Student: The target is HybE, a [NiFe]-hydrogenase assembly chaperone from Gammaproteobacteria: MPIPVAALEDYFRKVYDERMRGLAVVNPALDVEAVGFSRLDEHELGALVTPWFINLLLLPGSDRWDDRAQGGTCTIDLPGGSVDFTIAHDEELGTTLSAALFGTVADFPDQALARDVAAETLRLLRQTGARDDSKEPGMTRRELFGRLAGQEGAEE

The starting design is a 67-residue minibinder: NRRMIEQIERLAEKLQEALRNGDYPFPPPGEENFPVFPRPPSEEEQRARLIFLLRVAPRLLERHRRQ

Modelled complex:
């Protein structure tokens, strides 16, 4: 089972309090907030807003990536496009996959805008691609997130 | 709301400028990115991300203008 979203938020609130508070990159108008987490197969996919980044996060519900190298890349095909995630292993969070949406957040005036951007990004990623691309079958090749296991396999 | 619309428009302008100038706002992995970015994203990854994010702003504007 994936870790609870509340545990994810608590972890990054602790990181803020212990390591980030007072740094120039921190935008004090923002808070730690998990946005739009929902099931993707046995996993949870969503976004995390913090005072210093906004990222997509996949929280594994299995041990699929437990043996992968720290910092390795995994491409996941979502209905709205393919996304390259970075694999991280942490004592408290376990294994997580992350992809940067914003590596700096100074331009966000408040939490509401950051939340809206994160939520709409997820909506776009969860939908079939652009209008012109809809000539092709919506799910494109009938292939979804689960295909990863077979084709990309080799620890390349 | 009108304030949100103005904020979305300003964000879109910033993203367009970043894409046009090639000045991607992704710092290298470090304390400000800990623990999320164990490696810096490539220029290609940063560019692709900005192009994707530029699709978000029109959808948000459309949603808020319908309200």
């Amino acid at each position: 089972m994936p870790i609870p979203v509340a545990a994810l938020e608590d972890y990054f609130r602790k990181v803020y309090d212990e390591r980030m508070r007072g740094l120039a990159v921190v935008n004090p108008a923002l808070d730690v907030e998990a946005v739009g987490f929902s099931r993707l197969d046995e996993h949870e996919l969503g976004a995390l807003v913090t005072p210093w980044f906004i990222n997509l996060l996949l929280l594994p519900g299995s041990d699929r990536w437990d043996d992968r190298a720290q910092g390795g890349t995994c491409t996941i095909d979502l209905p709205g496009g393919s996304v390259d995630f970075t694999i991280a292993h942490d004592e408290e969070l376990g294994t997580t996959l992350s992809a940067a949406l914003f590596g700096t957040v100074a331009d966000f005036p408040d939490q509401a805008l950051a939340r809206d951007v994160a939520a709409e990004t997820l909506r776009l990623l969860r939908q079939t691609g652009a209008r012109d691309d809809s000539k092709e079958p919506g799910m494109t090749r009938r292939e979804l997130f689960g295909r990863l296991a077979g084709q990309e396999g080799a620890e390349e | 709301n009108r304030r949100m619309i103005e904020q979305i428009e300003r964000l879109a302008e910033k993203l367009q400028e970043a894409l046009r100038n090639g000045d991607y706002p992704f710092p290298p992995p470090g304390e400000e990115n800990f623990p999320v970015f164990p490696r810096p994203p490539s220029e290609e990854e940063q560019r692709a991300r900005l192009i994707f994010l530029l699709r978000v702003a029109p959808r948000l504007l459309e949603r808020h203008r319908r309200q």

Where do they meet?

Tutor: The binder's first helix lies against target Phe102 and Asp107 to Leu113. Its long loop crosses strands bearing target Asn55, Thr86 and Ala100, and its second helix follows the target helix from Asp116 to Leu125. All structures and binding changes here are computational predictions, with no laboratory measurement behind them.

Student: What does Ala18→Met/Pro58→Ala do to this first template?

Tutor: It is predicted to be helpful. Met18, in the first helix, only grazes target Asp107, and position 58 has no steady contact either way. Removing proline may regularize the second helix, but that is an inference. The pose shifts, and this mutant becomes the template.

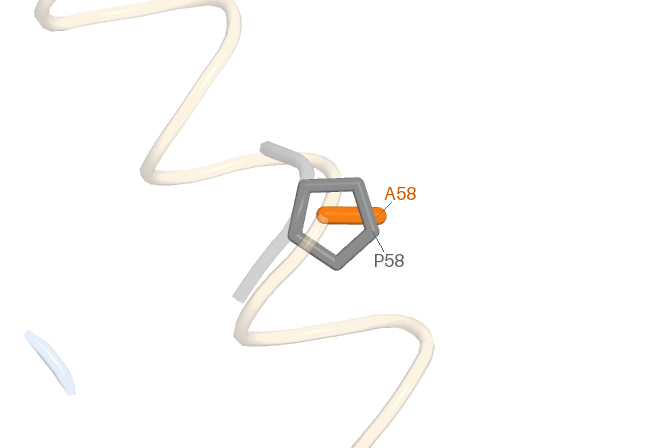
Pro58→Ala has no target residue near enough to draw; close-ups show old side chains gray, new ones orange and target residues blue. These views use one predicted model apiece and draw its polar contacts as dashes; the text follows the consensus of the predictions, so the two can differ.

Student: How about Phe37→Arg/Ala48→Gln/Leu53→Ala/Arg59→Lys?

Tutor: Predicted affinity is lower. In the second helix, Lys59 lacks arginine's salt bridge to target Glu120 and hydrogen bond to Gln127, perhaps because it is shorter. Ala53 loses target Leu101, while Arg37 and Gln48 make no lasting contact. The template stays.

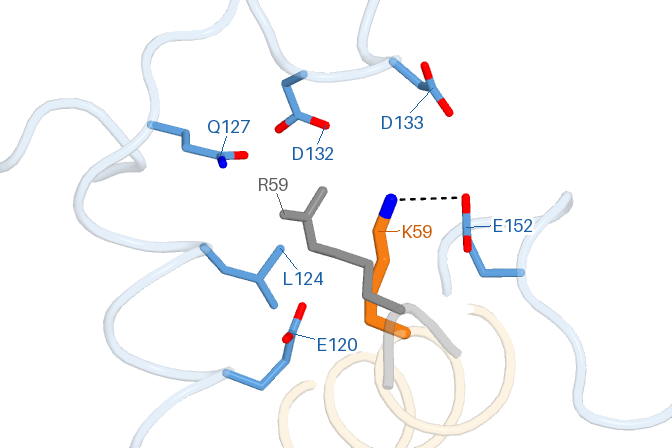
Arg59→Lys near target Glu120, Leu124 and Gln127.

Student: And Gln7→Met/Val56→Thr?

Tutor: That is expected to hurt badly. Val56 nestles among target Val117, Glu120, Thr121 and Leu124; threonine keeps only Glu120, its hydroxyl probably suiting this largely nonpolar patch poorly. Met7 also gives up a hydrogen bond to target Asp110, so the blame may be shared.

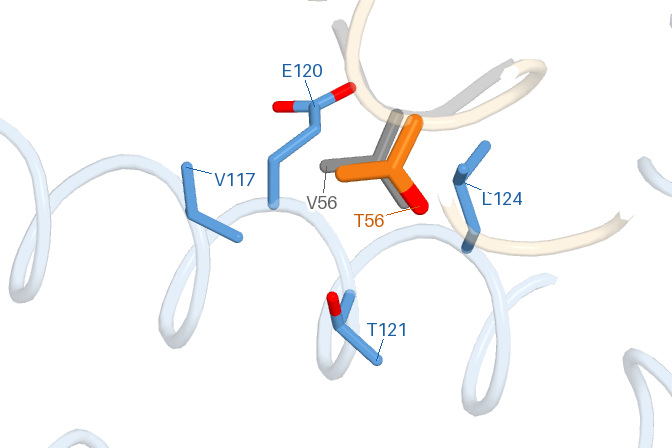
Val56→Thr among target Val117, Glu120, Thr121 and Leu124.

Student: What about Phe26→Ile/Glu44→Arg?

Tutor: It is predicted to be harmless, though no gain. Loop residue 26 leaves target Gly103, and residue 44 loses a faint touch on target Leu148 and Ala149. Neither contact seems essential, and the template is unchanged.

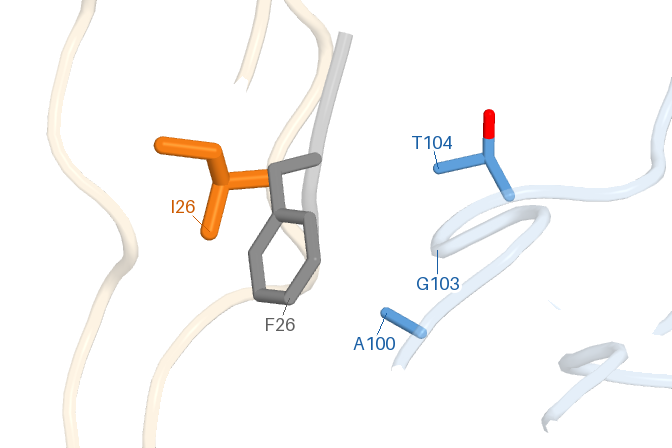
Phe26→Ile near target Ala100, Gly103 and Thr104.

Student: How does Leu11→Met/Leu60→Ile fare?

Tutor: It underperforms severely in silico. Met11 trades target Leu113 for Phe102, and Ile60 keeps target Val117 and Glu120 but loses Asp116. Both remain hydrophobic, so shape may matter on these helix faces, although the modest contact changes hardly explain so large a drop.

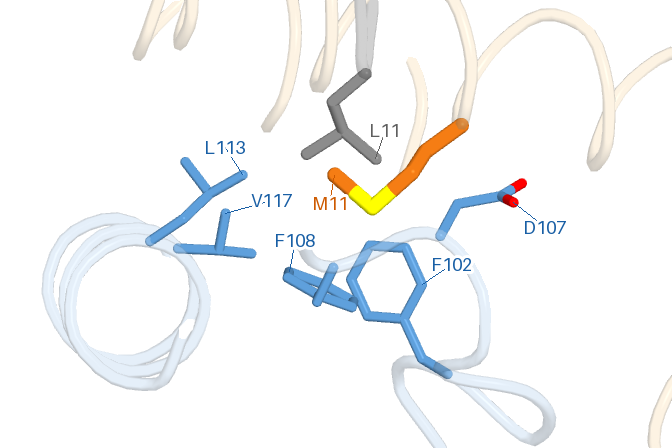
Leu11→Met near target Phe102, Phe108 and Leu113.

Student: And Lys14→Arg/Arg39→Pro?

Tutor: Predicted affinity barely moves, so neither is kept. Arg14 preserves the positive charge and the salt bridge to target Asp107. In the loop, Pro39 exchanges a hydrogen bond to target Thr73 for packing against Thr86.

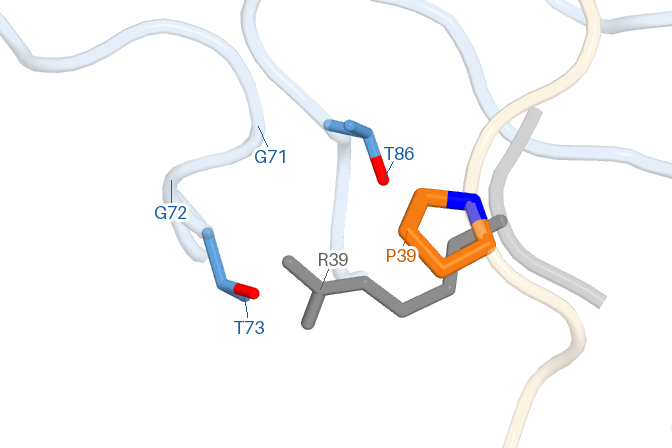
Arg39→Pro near target Thr73 and Thr86.

Student: What happens with Leu15→Val/Pro27→Asn/Glu31→Ser/Phe52→Leu?

Tutor: The set is predicted to be harmful. Binder Phe52 spans target Thr121, Leu124, Leu125, Leu144 and Phe145, whereas the smaller leucine reaches only Leu124. Asn27 leaves target Gly103, and Val15 and Ser31 lose marginal contacts. With the pose also moving, no single replacement can be blamed.

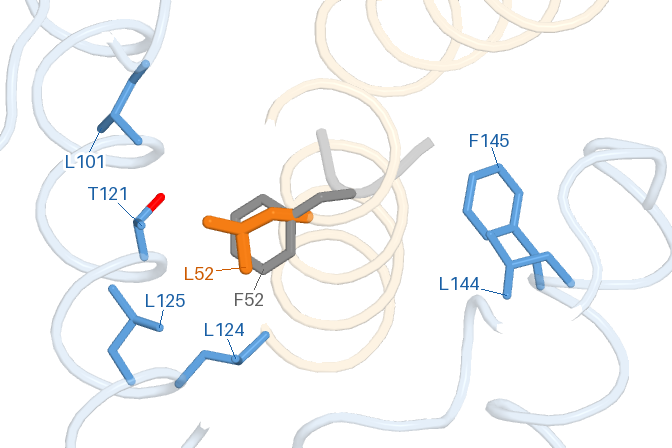
Phe52→Leu near target Leu124, Leu125, Leu144 and Phe145.

Student: What of Arg39→Ile/Leu60→Phe?

Tutor: It underperforms by a wide margin in silico, and the binder cannot be placed reliably. Arg39 hydrogen-bonds to target Thr73 in the template, and Leu60 rests on target Asp116, Val117 and Glu120. Since proline at 39 is tolerated, I suspect the bulky ring at 60, but the new contacts are unknown.

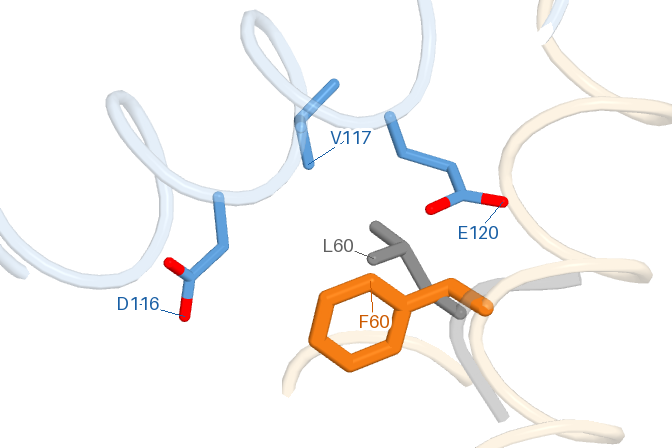
Leu60→Phe beside target Asp116, Val117 and Glu120.

Student: And Pro38→Gln/Val56→Gln?

Tutor: Predicted affinity is far lower, again without a trustworthy pose. The template's Pro38 only brushes target Thr86 and Ser98, whereas Val56 is well packed against the target helix. As with threonine, a polar group at 56 is the likelier problem.

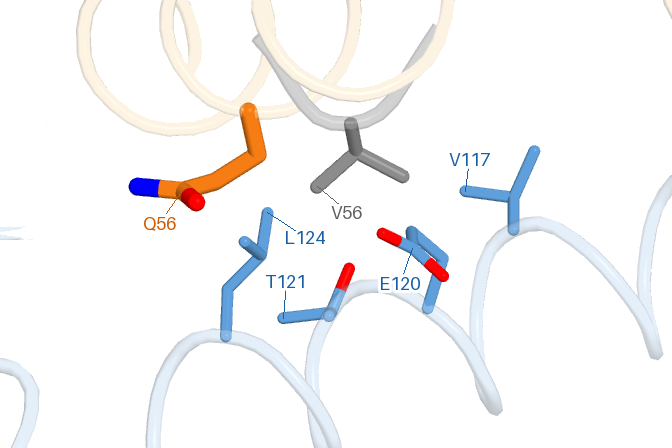
Val56→Gln among target Val117, Glu120, Thr121 and Leu124.

Student: What does Val36→Gly/Phe37→Gln do?

Tutor: This mutant outperforms the template in silico and takes its place. The old loop residues only skim target Asn55 and Trp52. Now the Gly36 backbone hydrogen-bonds to Asn55, while Gln37 bonds to the backbones of target Trp52 and Gly103 and lies against Trp52 and Phe53. Binder Pro25 also pairs its backbone with Gly103. Glycine's flexibility may let the loop settle, though the credit belongs to the pair.

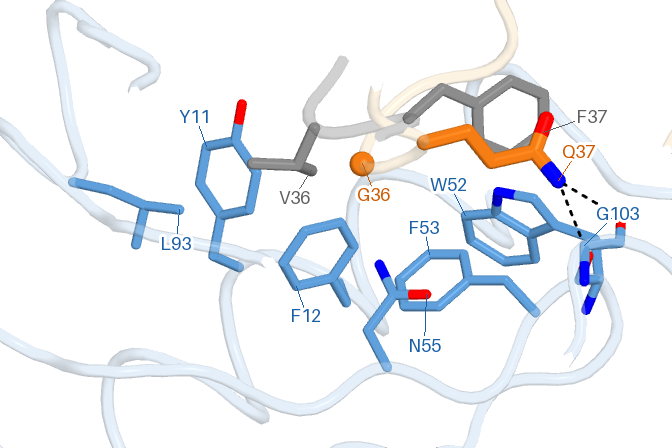
Val36→Gly/Phe37→Gln near target Trp52, Phe53, Asn55 and Gly103.

Student: And Glu9→Gln/Ala12→Ile/Lys14→Tyr/Gln37→Phe?

Tutor: The change is predicted to be neutral, so the template stands. Phe37 swaps glutamine's hydrogen bonds for packing on target Phe53, Ala100 and Gly103. Tyr14 touches target Asp107 without a salt bridge, Ile12 leaves target Phe145, and position 9 stays out of contact. Those polar bonds appear replaceable here.

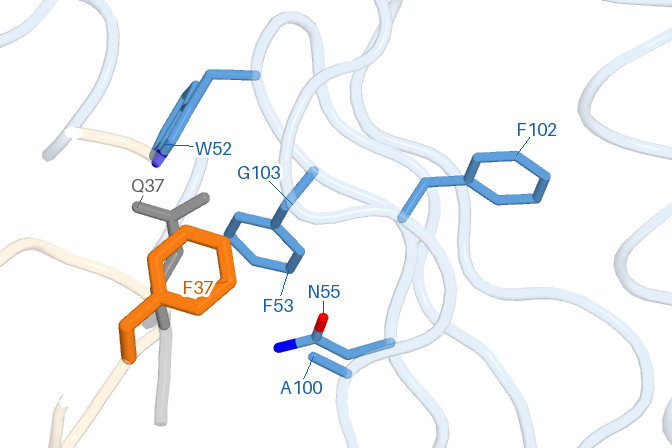
Gln37→Phe near target Trp52, Phe53, Ala100 and Gly103.

Student: How about Glu6→Arg/Phe26→Tyr/Gln46→Thr/Phe52→Leu?

Tutor: Predicted affinity is higher, making this the new template. Positions 6 and 46 have no stable contact before or after. Tyr26 keeps target Gly103 but leaves Ala100 and Leu101, whose backbones now hydrogen-bond to binder Tyr24. Leu52 holds target Leu124 and Leu125 but loses Thr121. The contacts don't clearly explain the gain, and Phe52→Leu also appears in an earlier, poorer mutant, so context seems to matter.

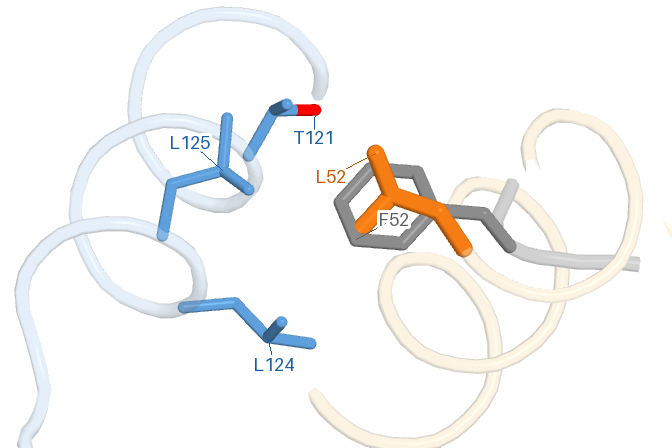
Phe52→Leu beside target Thr121, Leu124 and Leu125.

Student: What about Pro27→Val/Arg65→Pro?

Tutor: That is predicted to be very harmful. Val27 loses proline's contact with target Gly103 and Thr104. Pro65 forfeits a hydrogen bond to the backbone of target Arg147 and, lacking a backbone NH, may disrupt the end of the second helix.

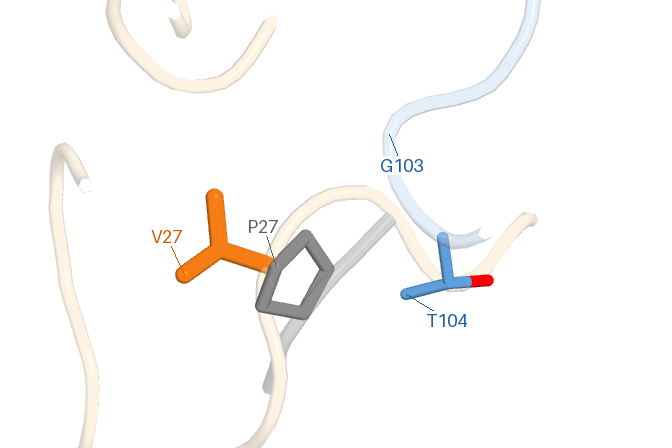
Pro27→Val near target Gly103 and Thr104.

Student: And Tyr24→Gly/Pro27→Leu?

Tutor: It is expected neither to help nor to hurt, and is not adopted. Leu27 still touches target Thr104. Gly24 loses tyrosine's bonds to the backbones of target Ala100 and Leu101, but binder Tyr26 picks up Leu101, possibly compensating. Position 27 evidently need not be proline.

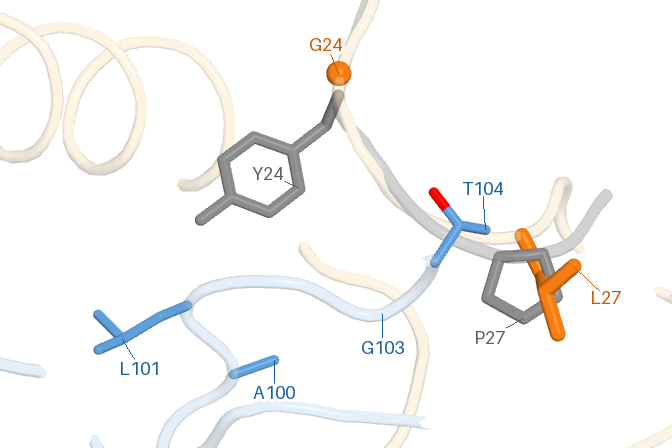
Tyr24→Gly/Pro27→Leu near target Ala100, Leu101, Gly103 and Thr104.

Student: What does Pro38→Ala/Glu45→Asp do?

Tutor: Predicted affinity is about the same, and the template stays. Alanine is enough to cover target Ser98, Ala99 and Ala100, though it loses Asn55. Asp45, like glutamate, leaves a negative charge near target Asp84, so any repulsion remains.

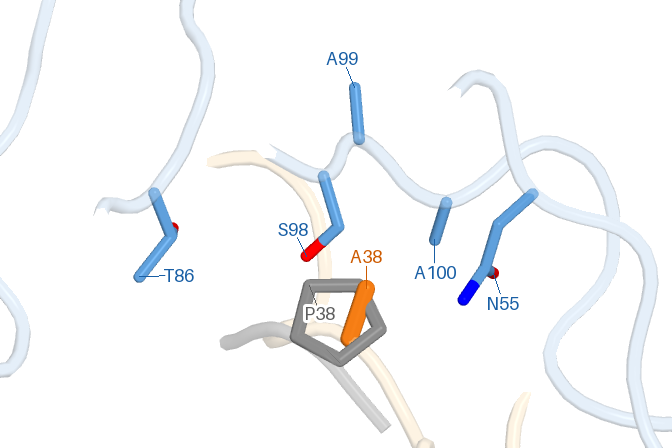
Pro38→Ala near target Asn55, Ser98, Ala99 and Ala100.

Student: And Pro38→Val/Leu60→Phe?

Tutor: This mutant is expected to hurt. Val38 gains target Thr86 but loses Asn55 and Ala99. Phe60 retains target Asp116 and Glu120 while losing the hydrophobic Val117. Both mutants carrying Phe60 fall behind, suggesting that the ring fits poorly, though it never appears alone.

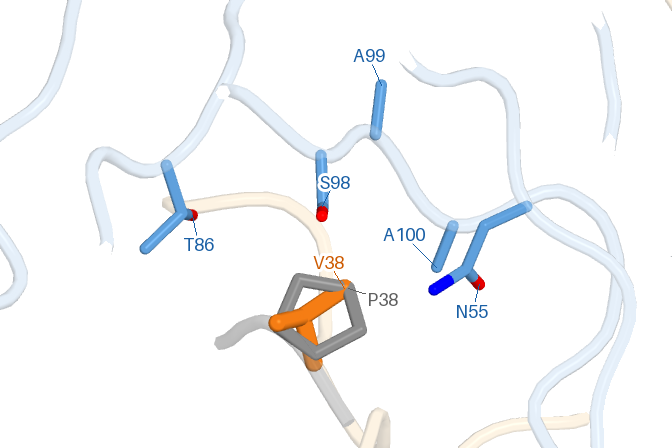
Pro38→Val near target Thr86, Ser98 and Ala100.

Student: How does Pro25→Tyr/Pro35→Phe/Gly36→Leu/Arg55→Ala fare?

Tutor: It underperforms in silico. Tyr25 loses the backbone pairing with target Gly103 and Thr104. Phe35 moves from target Val15, Arg19 and Met20 to Trp52 and Phe53, and Leu36 bonds to target Ser98 instead of Asn55. Ala55 scarcely reaches target Leu124 and Leu144, which arginine covers. The larger loop residues seem to force a different seating, and the new contacts apparently don't repay the losses.

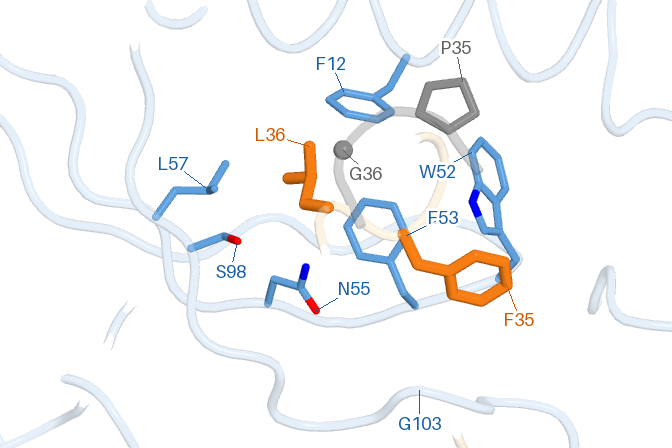
Pro35→Phe/Gly36→Leu, with the old binder overlaid on the new pose, near target Phe12, Trp52, Phe53, Asn55 and Ser98.

Student: What about Tyr24→Ser/Arg49→Met?

Tutor: It is predicted to be harmless but no better, so it is left out. Met49 cannot reproduce arginine's hydrogen bonds to the backbones of target Asp84 and Ala100, and Ser24 loses its hold on target Ala100 and Leu101. Binder Tyr26 now bonds to both of those, which may offset the loss.

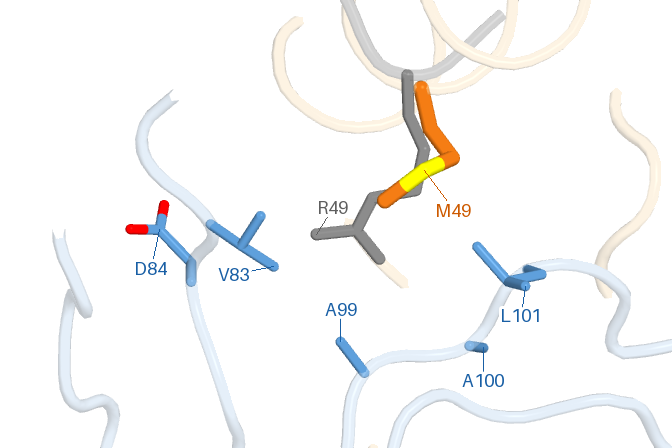
Arg49→Met near target Asp84, Ala100 and Leu101.

Student: Which design is best overall?

Tutor: The current template, which far outperforms the starting design in silico. It carries Glu6→Arg/Ala18→Met/Phe26→Tyr/Val36→Gly/Phe37→Gln/Gln46→Thr/Phe52→Leu/Pro58→Ala, and its interface is confidently modelled.

Its sequence is: NRRMIRQIERLAEKLQEMLRNGDYPYPPPGEENFPGQPRPPSEEETRARLILLLRVAARLLERHRRQ

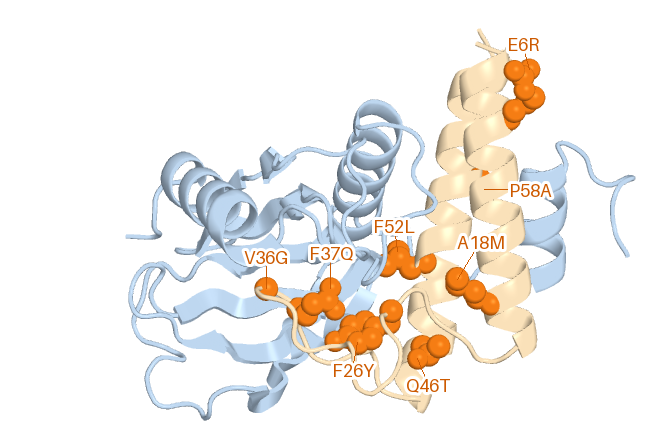
The whole final complex, with the target pale blue, the binder pale orange and side chains that differ from the start as orange spheres.

Student: So what does this target want from a binder?

Tutor: With the caution that the replacements come in groups, the predictions favor compact hydrophobic side chains against the target helix from Asp116 to Leu125: binder Val56 and Leu60, supported by Leu52. They favor Arg59 pairing with target Glu120, and Leu11 and Leu53 against target Phe102.

In the loop, they favor backbone hydrogen bonding, from Pro25 to target Gly103 and Thr104 and from Gly36 to target Asn55. Position 37 accepts glutamine or phenylalanine, and 38 suits a small proline or alanine. A tyrosine at 24 or 26 can bond to the target backbone around Leu101.

They disfavor mutants with a polar residue at 56, isoleucine or phenylalanine at 60, proline in the second helix at 58 or 65, or bulky residues together at 25, 35 and 36.